Reading a nanobody interface on a TIGR01244 family phosphatase

The target is a TIGR01244 family phosphatase from Hyphomicrobiales, or possibly one domain of it: MDLKPLDDRVSVSGQVAPGEIGEIARRGFTTLICNRPDGEAPGQPRFEEIAEQAREAGMEAVFLPVTGATLGPAAARQFADAIGRSDGPVLAYCRTGTRSTALWTLSRLMEGDPKDRLRESTARAGYDMSGLLDNA

The starting binder is a nanobody of 120 residues: ELQLVESGGGLVQAGGSLTVSCAASGRASPIYYMGWSRQAPGKERELVAGIYFIGEIIYADTVKGRFTISRDNAKNTLYLQMNSLKPEDTAMYYCAAKTFDISGKYSTYWGQGTQVTVSG

This is the structural model for those sequences.
């Protein structure tokens, strides 16, 4: 599995497998946020399967699915709220990590973080958020 | 203030091709959507194609397979490649951008439009 840190609390990834949940918990993550709607691809694990494994491993699982049309300030607030409720580090995932990264980026913009810092953090993680951050 | 400037419109024969573009300049808020709408005389403005920041693309049924939208994020420029043009595609083509600010306020910006005329 390929986890990409965005800051000290939040990491992102592509789709996680049920078999990876134990290792995610051992790495110290306490909350798993799913930003991927069920049914996007054949063979995609359902969120409920992931959530069962997360609970068994002592993590919370949060279902917060988004598409391009629904990704915006309301979803970013929900994303930030879930991070705020977490007792420790958060892993957020979607198909590739891009939607999760966009939610993080927007939530940090709404909190007033500098755009250049967000650009650097997301680029280091391998995600191009220039369309969202574009005013450089 | 975000400003949108369309270009590339013109007169083309049925069956022909044309590319229109939309350059965004100035700064207001993050742009999460850019798209094309069109308005023919006596009709309401209708969506043609749009692209969300994360890459999700939408097309009106009337243009699927003939039109291709693309976006150059580094240049903040939106393109619409129009192939197999029909007289029914004759319209003023408007670029739109949707933004939001840190308070969650949404804004929509429109260009002045570029005329596409398809002759039979």
């Amino acid at each position: 599995m390929d986890l990409k840190p965005l800051d000290d609390r939040v990491s992102v990834s592509g789709q996680v497998a049920p078999g990876e949940i134990g290792e995610i918990a051992r790495r110290g993550f306490t909350t798993l946020i799913c930003n991927r709607p069920d049914g996007e691809a054949p063979g995609q694990p359902r969120f409920e399967e992931i959530a069962e494994q997360a609970r068994e491993a002592g993590m919370e699982a949060v279902f917060l699915p988004v598409t391009g049309a629904t990704l915006g300030p309301a979803a970013a607030r929900q994303f930030a709220d879930a991070i705020g409720r977490s007792d420790g580090p958060v892993l957020a995932y979607c198909r590739t990590g891009t939607r999760s990264t966009a939610l993080w980026t927007l939530s940090r913009l709404m909190e007033g973080d500098p755009k250049d810092r967000l650009r650097e953090s997301t680029a280091r993680a391998g995600y191009d958020m220039s369309g969202l951050l574009d005013n450089a | 203030e975000l400003q949108l400037v369309e270009s590339g419109g013109g007169l083309v024969q049925a069956g022909g091709s044309l590319t229109v573009s939309c350059a965004a300049s100035g700064r207001a808020s993050p742009i999460y959507y850019m798209g094309w709408s069109r308005q023919a005389p006596g009709k309401e403005r209708e969506l043609v194609a749009g692209i969300y920041f994360i890459g999700e693309i939408i097309y009106a049924d009337t243009v699927k397979g003939r039109f291709t939208i693309s976006r150059d994020n580094a240049k903040n420029t939106l393109y619409l490649q129009m192939n197999s043009l029909k007289p029914e595609d004759t319209a003023m083509y408007y670029c739109a951008a949707k933004t939001f600010d840190i308070s969650g306020k949404y804004s929509t910006y429109w260009g002045q439009g570029t005329q596409v005329t398809v002759s039979g």

The site is largely helical, with some loop residues. At the start, the binder's CDR2 loop lies against target G68, A69, L71, R99, A102, M129 and L132. CDR3 meets target P73, R77, L106 and L132, while CDR1 reaches target L132 and D134. Numbering runs sequentially along each chain and follows no antibody scheme.

All structures and binding effects described here are computed predictions, not measurements. Each round makes one mutation in the template, meaning the best design so far.

Problem: Round 1 makes S29G, removing a small polar side chain from CDR1. Does this variant represent an improvement in predicted binding?

Solution: Yes, an improvement. S29 has no stable contact with the target, whereas G29 forms a backbone-to-backbone hydrogen bond with target N135. The backbones of binder G26 and A28 also gain bonds to N135, and binder L2 settles against it. Glycine allows backbone angles that other residues resist, which may let the whole loop fit more closely. S29G joins the template.

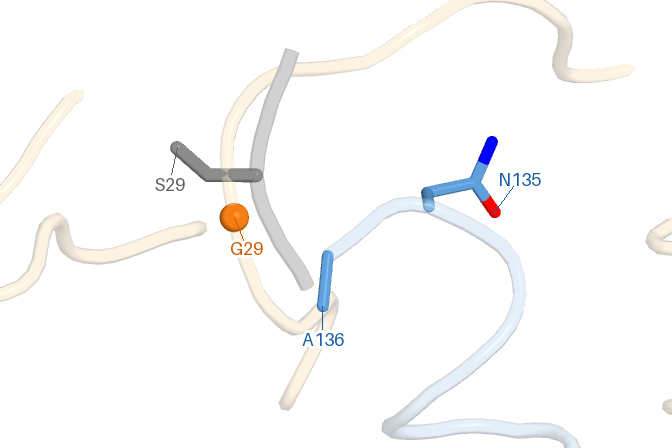
S29G beside target N135 and A136, with the old side chain in gray, the new one in orange and target residues in blue. In every panel, a dashed line is a polar contact in that particular model; some don't hold up in repeat predictions, and the text doesn't count them.

Problem: Round 2 puts a branched, polar side chain at the same position. How should G29T rank against the template in predicted binding?

Solution: Below it. T29 keeps its own backbone bond to target N135, but binder L2, G26 and A28 all lose their contacts with that residue. The value of glycine therefore seems to lie in what it lets the surrounding residues do.

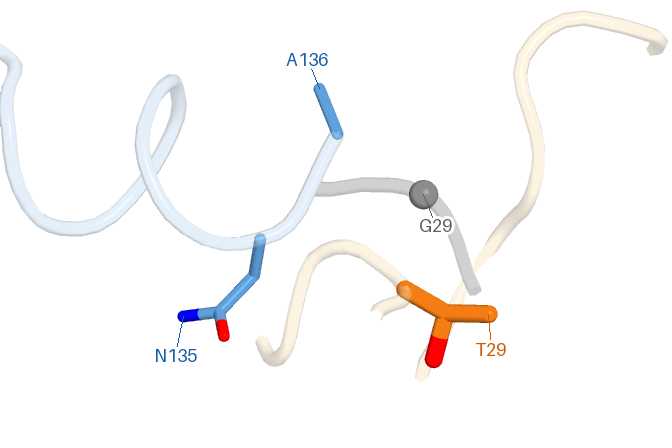
G29T, shown with target N135 and A136.

Problem: Round 3 places a negative charge there. Is G29D expected to bind worse than the template?

Solution: Yes, worse. D29 makes no lasting contact, and binder L2, G26 and A28 again let go of target N135. Since neutral threonine also sheds those three contacts, loop shape is a likelier common cause than charge.

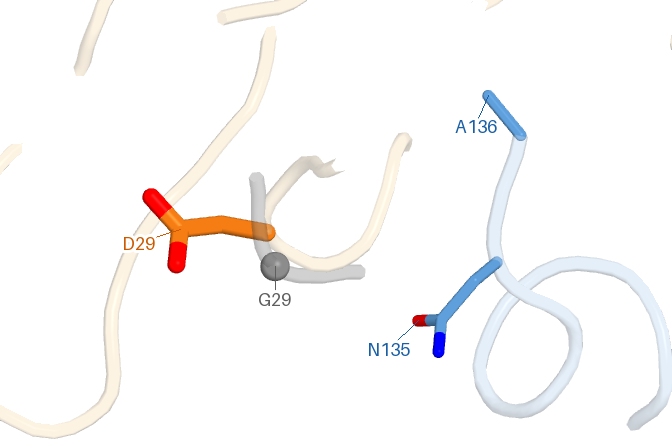
G29D, shown with target N135 and A136.

Problem: Round 4 makes E56V, trading an acidic CDR2 side chain for a shorter hydrophobic one. Does predicted binding improve?

Solution: No, this is a large regression. E56 rests against target G68 and hydrogen-bonds to its backbone. Valine still touches G68, but its side chain cannot accept a hydrogen bond. Binder F53 also loses target A102, and binder I54 loses target T67, suggesting that the bond helps seat the rest of CDR2.

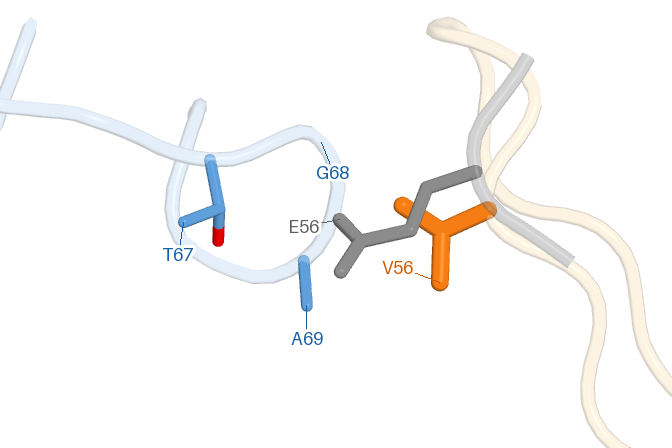
E56V near target T67, G68 and A69.

Problem: Round 5 exchanges an aromatic ring in CDR2 for a long, positively charged side chain. Where should F53R rank against the template in modelled binding?

Solution: Far below it. F53 sits among target A102, M129, G131 and L132, a mostly nonpolar patch. The arginine cannot be placed reliably, so its contacts are unknown. A plausible reading is that the patch offers little to repay the cost of burying a charge.

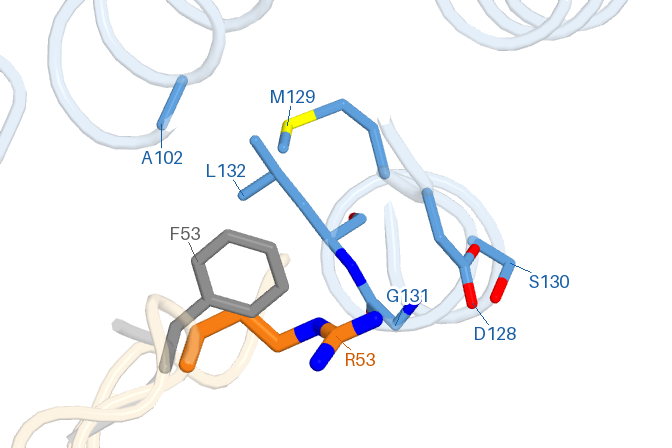
F53R with target A102, D128, M129, S130, G131 and L132.

Problem: Round 6 makes I58E, turning a hydrophobic CDR2 residue acidic. Is this variant predicted to bind worse?

Solution: No, better. Neither residue at position 58 holds a steady contact with the target. Elsewhere, binder E56 picks up target T67 while framework N73 parts from target G131, shifts that do not clearly explain the gain. The template becomes S29G+I58E.

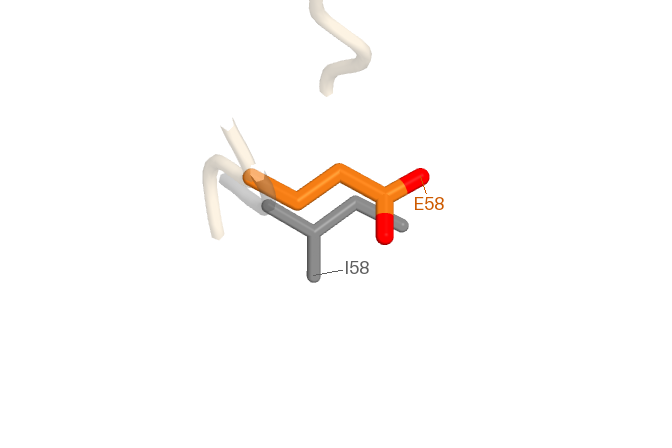
I58E, with no target residue near enough to be drawn.

Problem: Round 7 returns serine to CDR1, now alongside E58. Does G29S improve computed binding?

Solution: No, it is a regression. The backbone bond from position 29 to target N135 fades to a glancing touch, and the bonds from binder G26 and A28 disappear. Binder P30 loses target L106, although binder F100 gains target L132. The preference for glycine persists in this template.

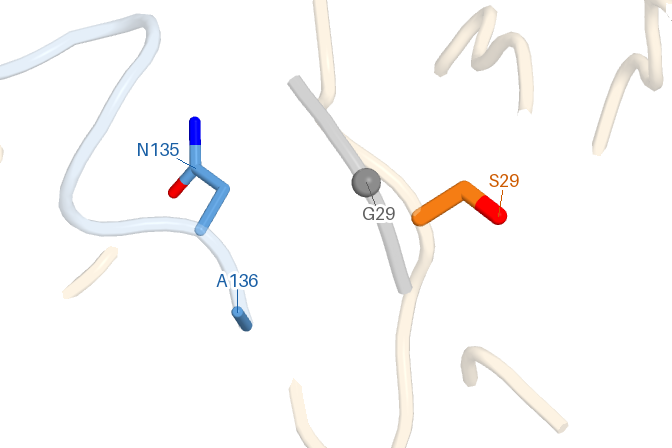
G29S next to target N135 and A136.

Problem: Round 8 replaces a CDR3 ring with a small, branched side chain. How should F100T rank against the template in predicted binding?

Solution: Far below it. F100 spans target G72, P73 and L106, while threonine reaches only P73. The backbone hydrogen bond from binder S103 to target R77 is lost too, as is the contact between binder I54 and target T67. The ring probably both covers nonpolar surface and steadies CDR3.

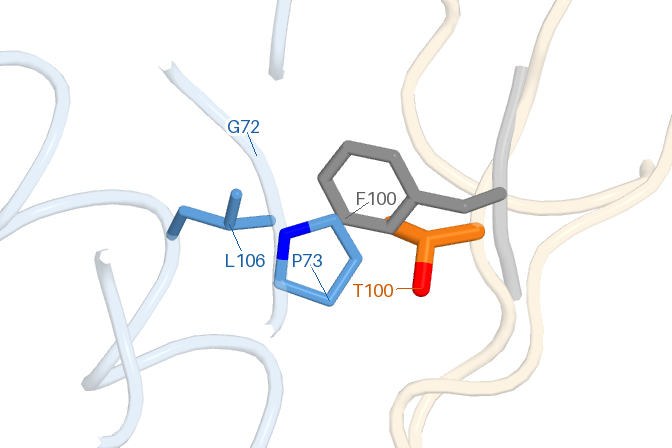
F100T with target G72, P73 and L106.

Problem: Round 9 makes F53N, putting a small, neutral amide in CDR2. Is it expected to bind worse?

Solution: Yes, much worse. Of target A102, M129, G131 and L132, asparagine retains only L132, and binder I54 slips off target T67. A long charged residue and a short neutral one both fare badly here, which points to a need for hydrophobic bulk.

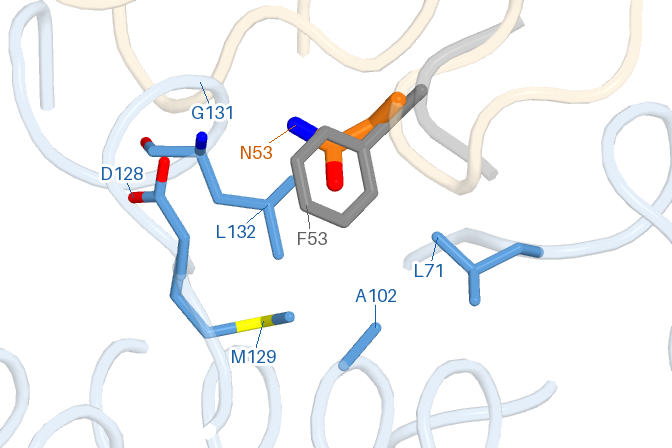
F53N with target L71, A102, D128, M129, G131 and L132.

Problem: Round 10 removes a hydroxyl group from CDR1. Does Y32F represent an improvement in predicted binding?

Solution: No, it is neither better nor worse. Y32 only grazes target L71, and F32 grazes L71 and L132. Binder F100 adds a contact with target M110, without evident benefit. The hydroxyl appears dispensable, but the template stays as it is.

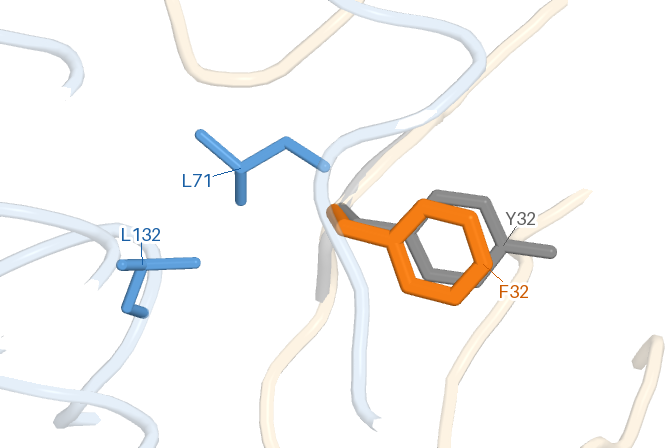
Y32F beside target L71 and L132.

Problem: Round 11 tries a branched aliphatic side chain at that position. Where should Y32I rank against the template in modelled binding?

Solution: Above it. Where tyrosine brushes target L71, isoleucine brushes both L71 and L132. Binder P30 trades target A136 for L109, binder N73 regains target G131, and binder F100 reaches target M110. Phenylalanine gives the same light touches and the same M110 contact, so the advantage may come from a smaller side chain letting nearby residues settle differently. The template becomes S29G+Y32I+I58E.

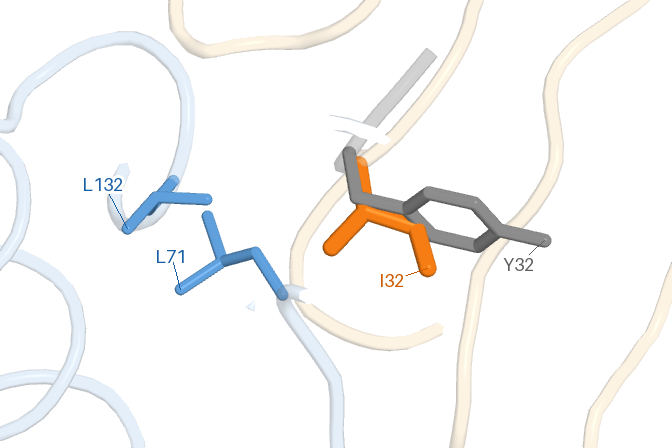
Y32I beside target L71 and L132.

Problem: Round 12 makes Y52H, giving CDR2 a smaller, more polar ring. Is this variant predicted to bind worse?

Solution: No, about equally. Both rings lie against target G68 and A69, and histidine adds a hydrogen bond to the G68 backbone. A new bond need not be a net gain, perhaps because its partners must first give up bonds to water. The template keeps Y52.

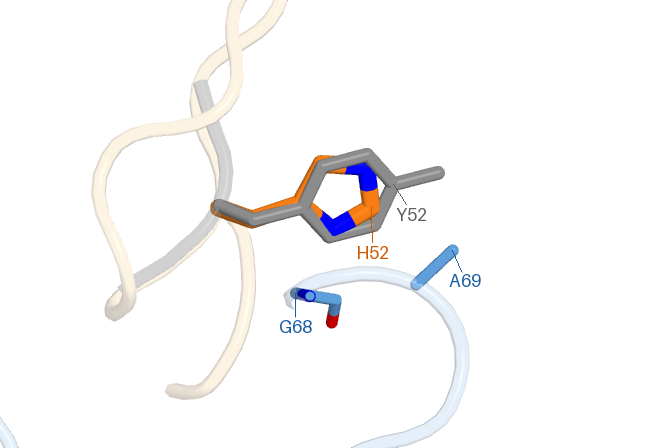
Y52H with target G68 and A69.

Problem: Round 13 takes the hydroxyl off a CDR3 tyrosine. Does Y106F improve computed binding?

Solution: No, it stays about level. Either ring rests on target P73, and no other contact changes. Aromatic faces pair well with proline, so the ring is probably the part that matters. Y106 remains.

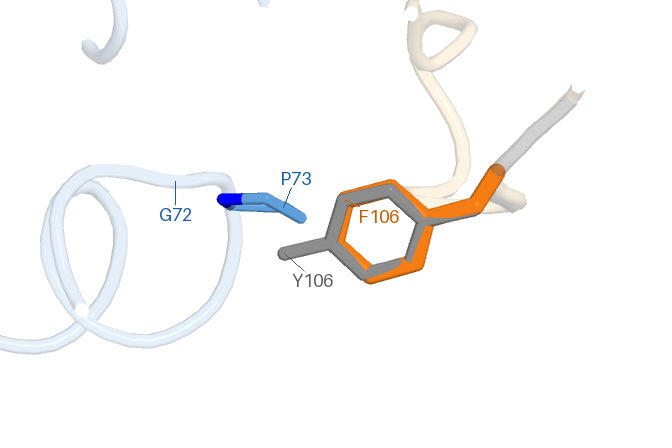
Y106F with target G72 and P73.

Problem: Round 14 makes G29S with I32 now present in the same loop. How should it rank against the template in predicted binding?

Solution: Far below it. Serine gives up the backbone bond to target N135 and only skims that residue. Binder L2 and G26 lose their hold on N135, and binder P30 leaves target L106. The penalty is larger than in round 7, possibly because the loop arrangement favored by I32 depends on glycine.

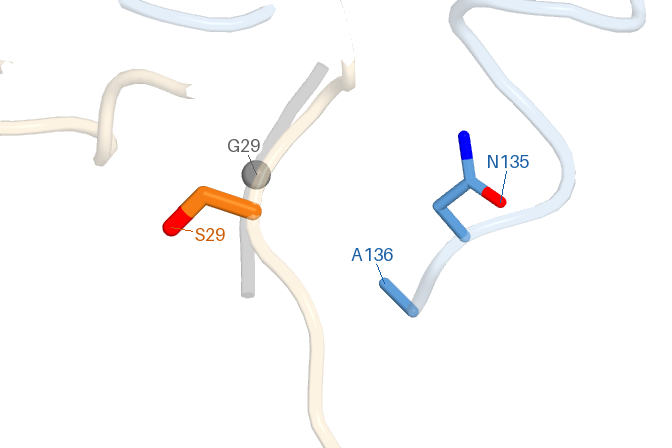
G29S, shown with target N135 and A136.

Problem: Round 15 removes a CDR3 side chain altogether. Is F100G expected to bind worse?

Solution: Yes, far worse. F100 covers target G72, P73, L106 and M110 in this template, whereas glycine scarcely reaches P73. Binder S103 loses its bond to target R77, and binder I54 and E56 both lose target T67, though binder P30 gains target A136. As with threonine, losing the ring seems to loosen the interface beyond CDR3.

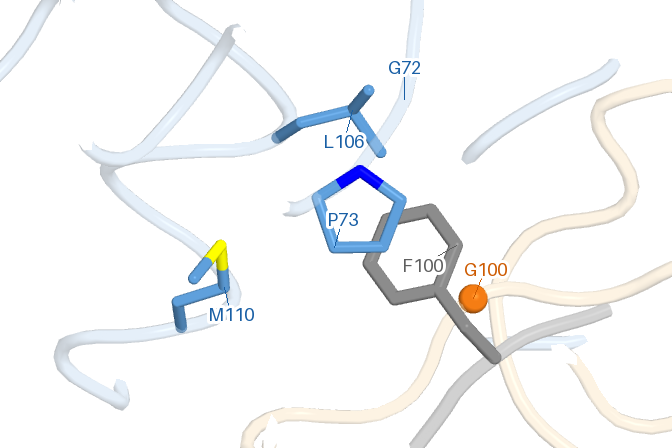
F100G with target G72, P73, L106 and M110.

The best design of the series is S29G+Y32I+I58E. It is predicted to bind far better than the starting nanobody, and its interface is modelled with confidence.

Its sequence is: ELQLVESGGGLVQAGGSLTVSCAASGRAGPIIYMGWSRQAPGKERELVAGIYFIGEIEYADTVKGRFTISRDNAKNTLYLQMNSLKPEDTAMYYCAAKTFDISGKYSTYWGQGTQVTVSG

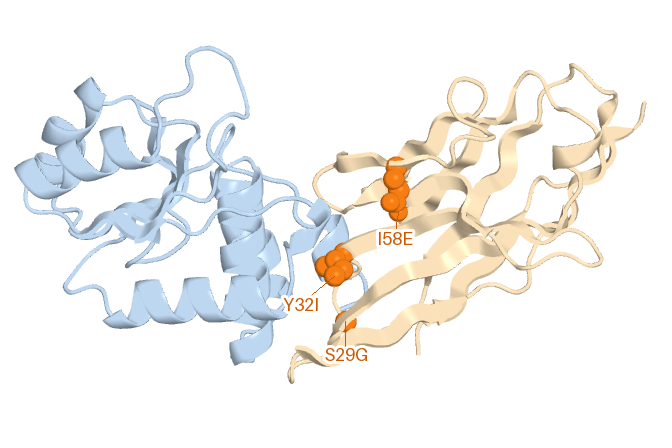
The whole final complex, with the target in pale blue, the binder in pale orange and the side chains changed by S29G+Y32I+I58E as orange spheres.

For this target, the predictions favor two large hydrophobic anchors. Binder F53 covers target A102, M129, G131 and L132, and binder F100 covers target G72, P73, L106 and M110. They also favor glutamate at binder position 56, which bonds to the backbone of target G68, and glycine at 29, which appears to let the CDR1 backbone gather around target N135. Isoleucine at 32 and glutamate at 58 both help predicted binding, although they have little or no direct contact with the target.

Two ring positions on the binder are more forgiving, with tyrosine or histidine serving at 52 and tyrosine or phenylalanine at 106. The predictions argue against polar or charged replacements at 53, small residues at 100, valine at 56, and serine, threonine or aspartate in place of the glycine at 29.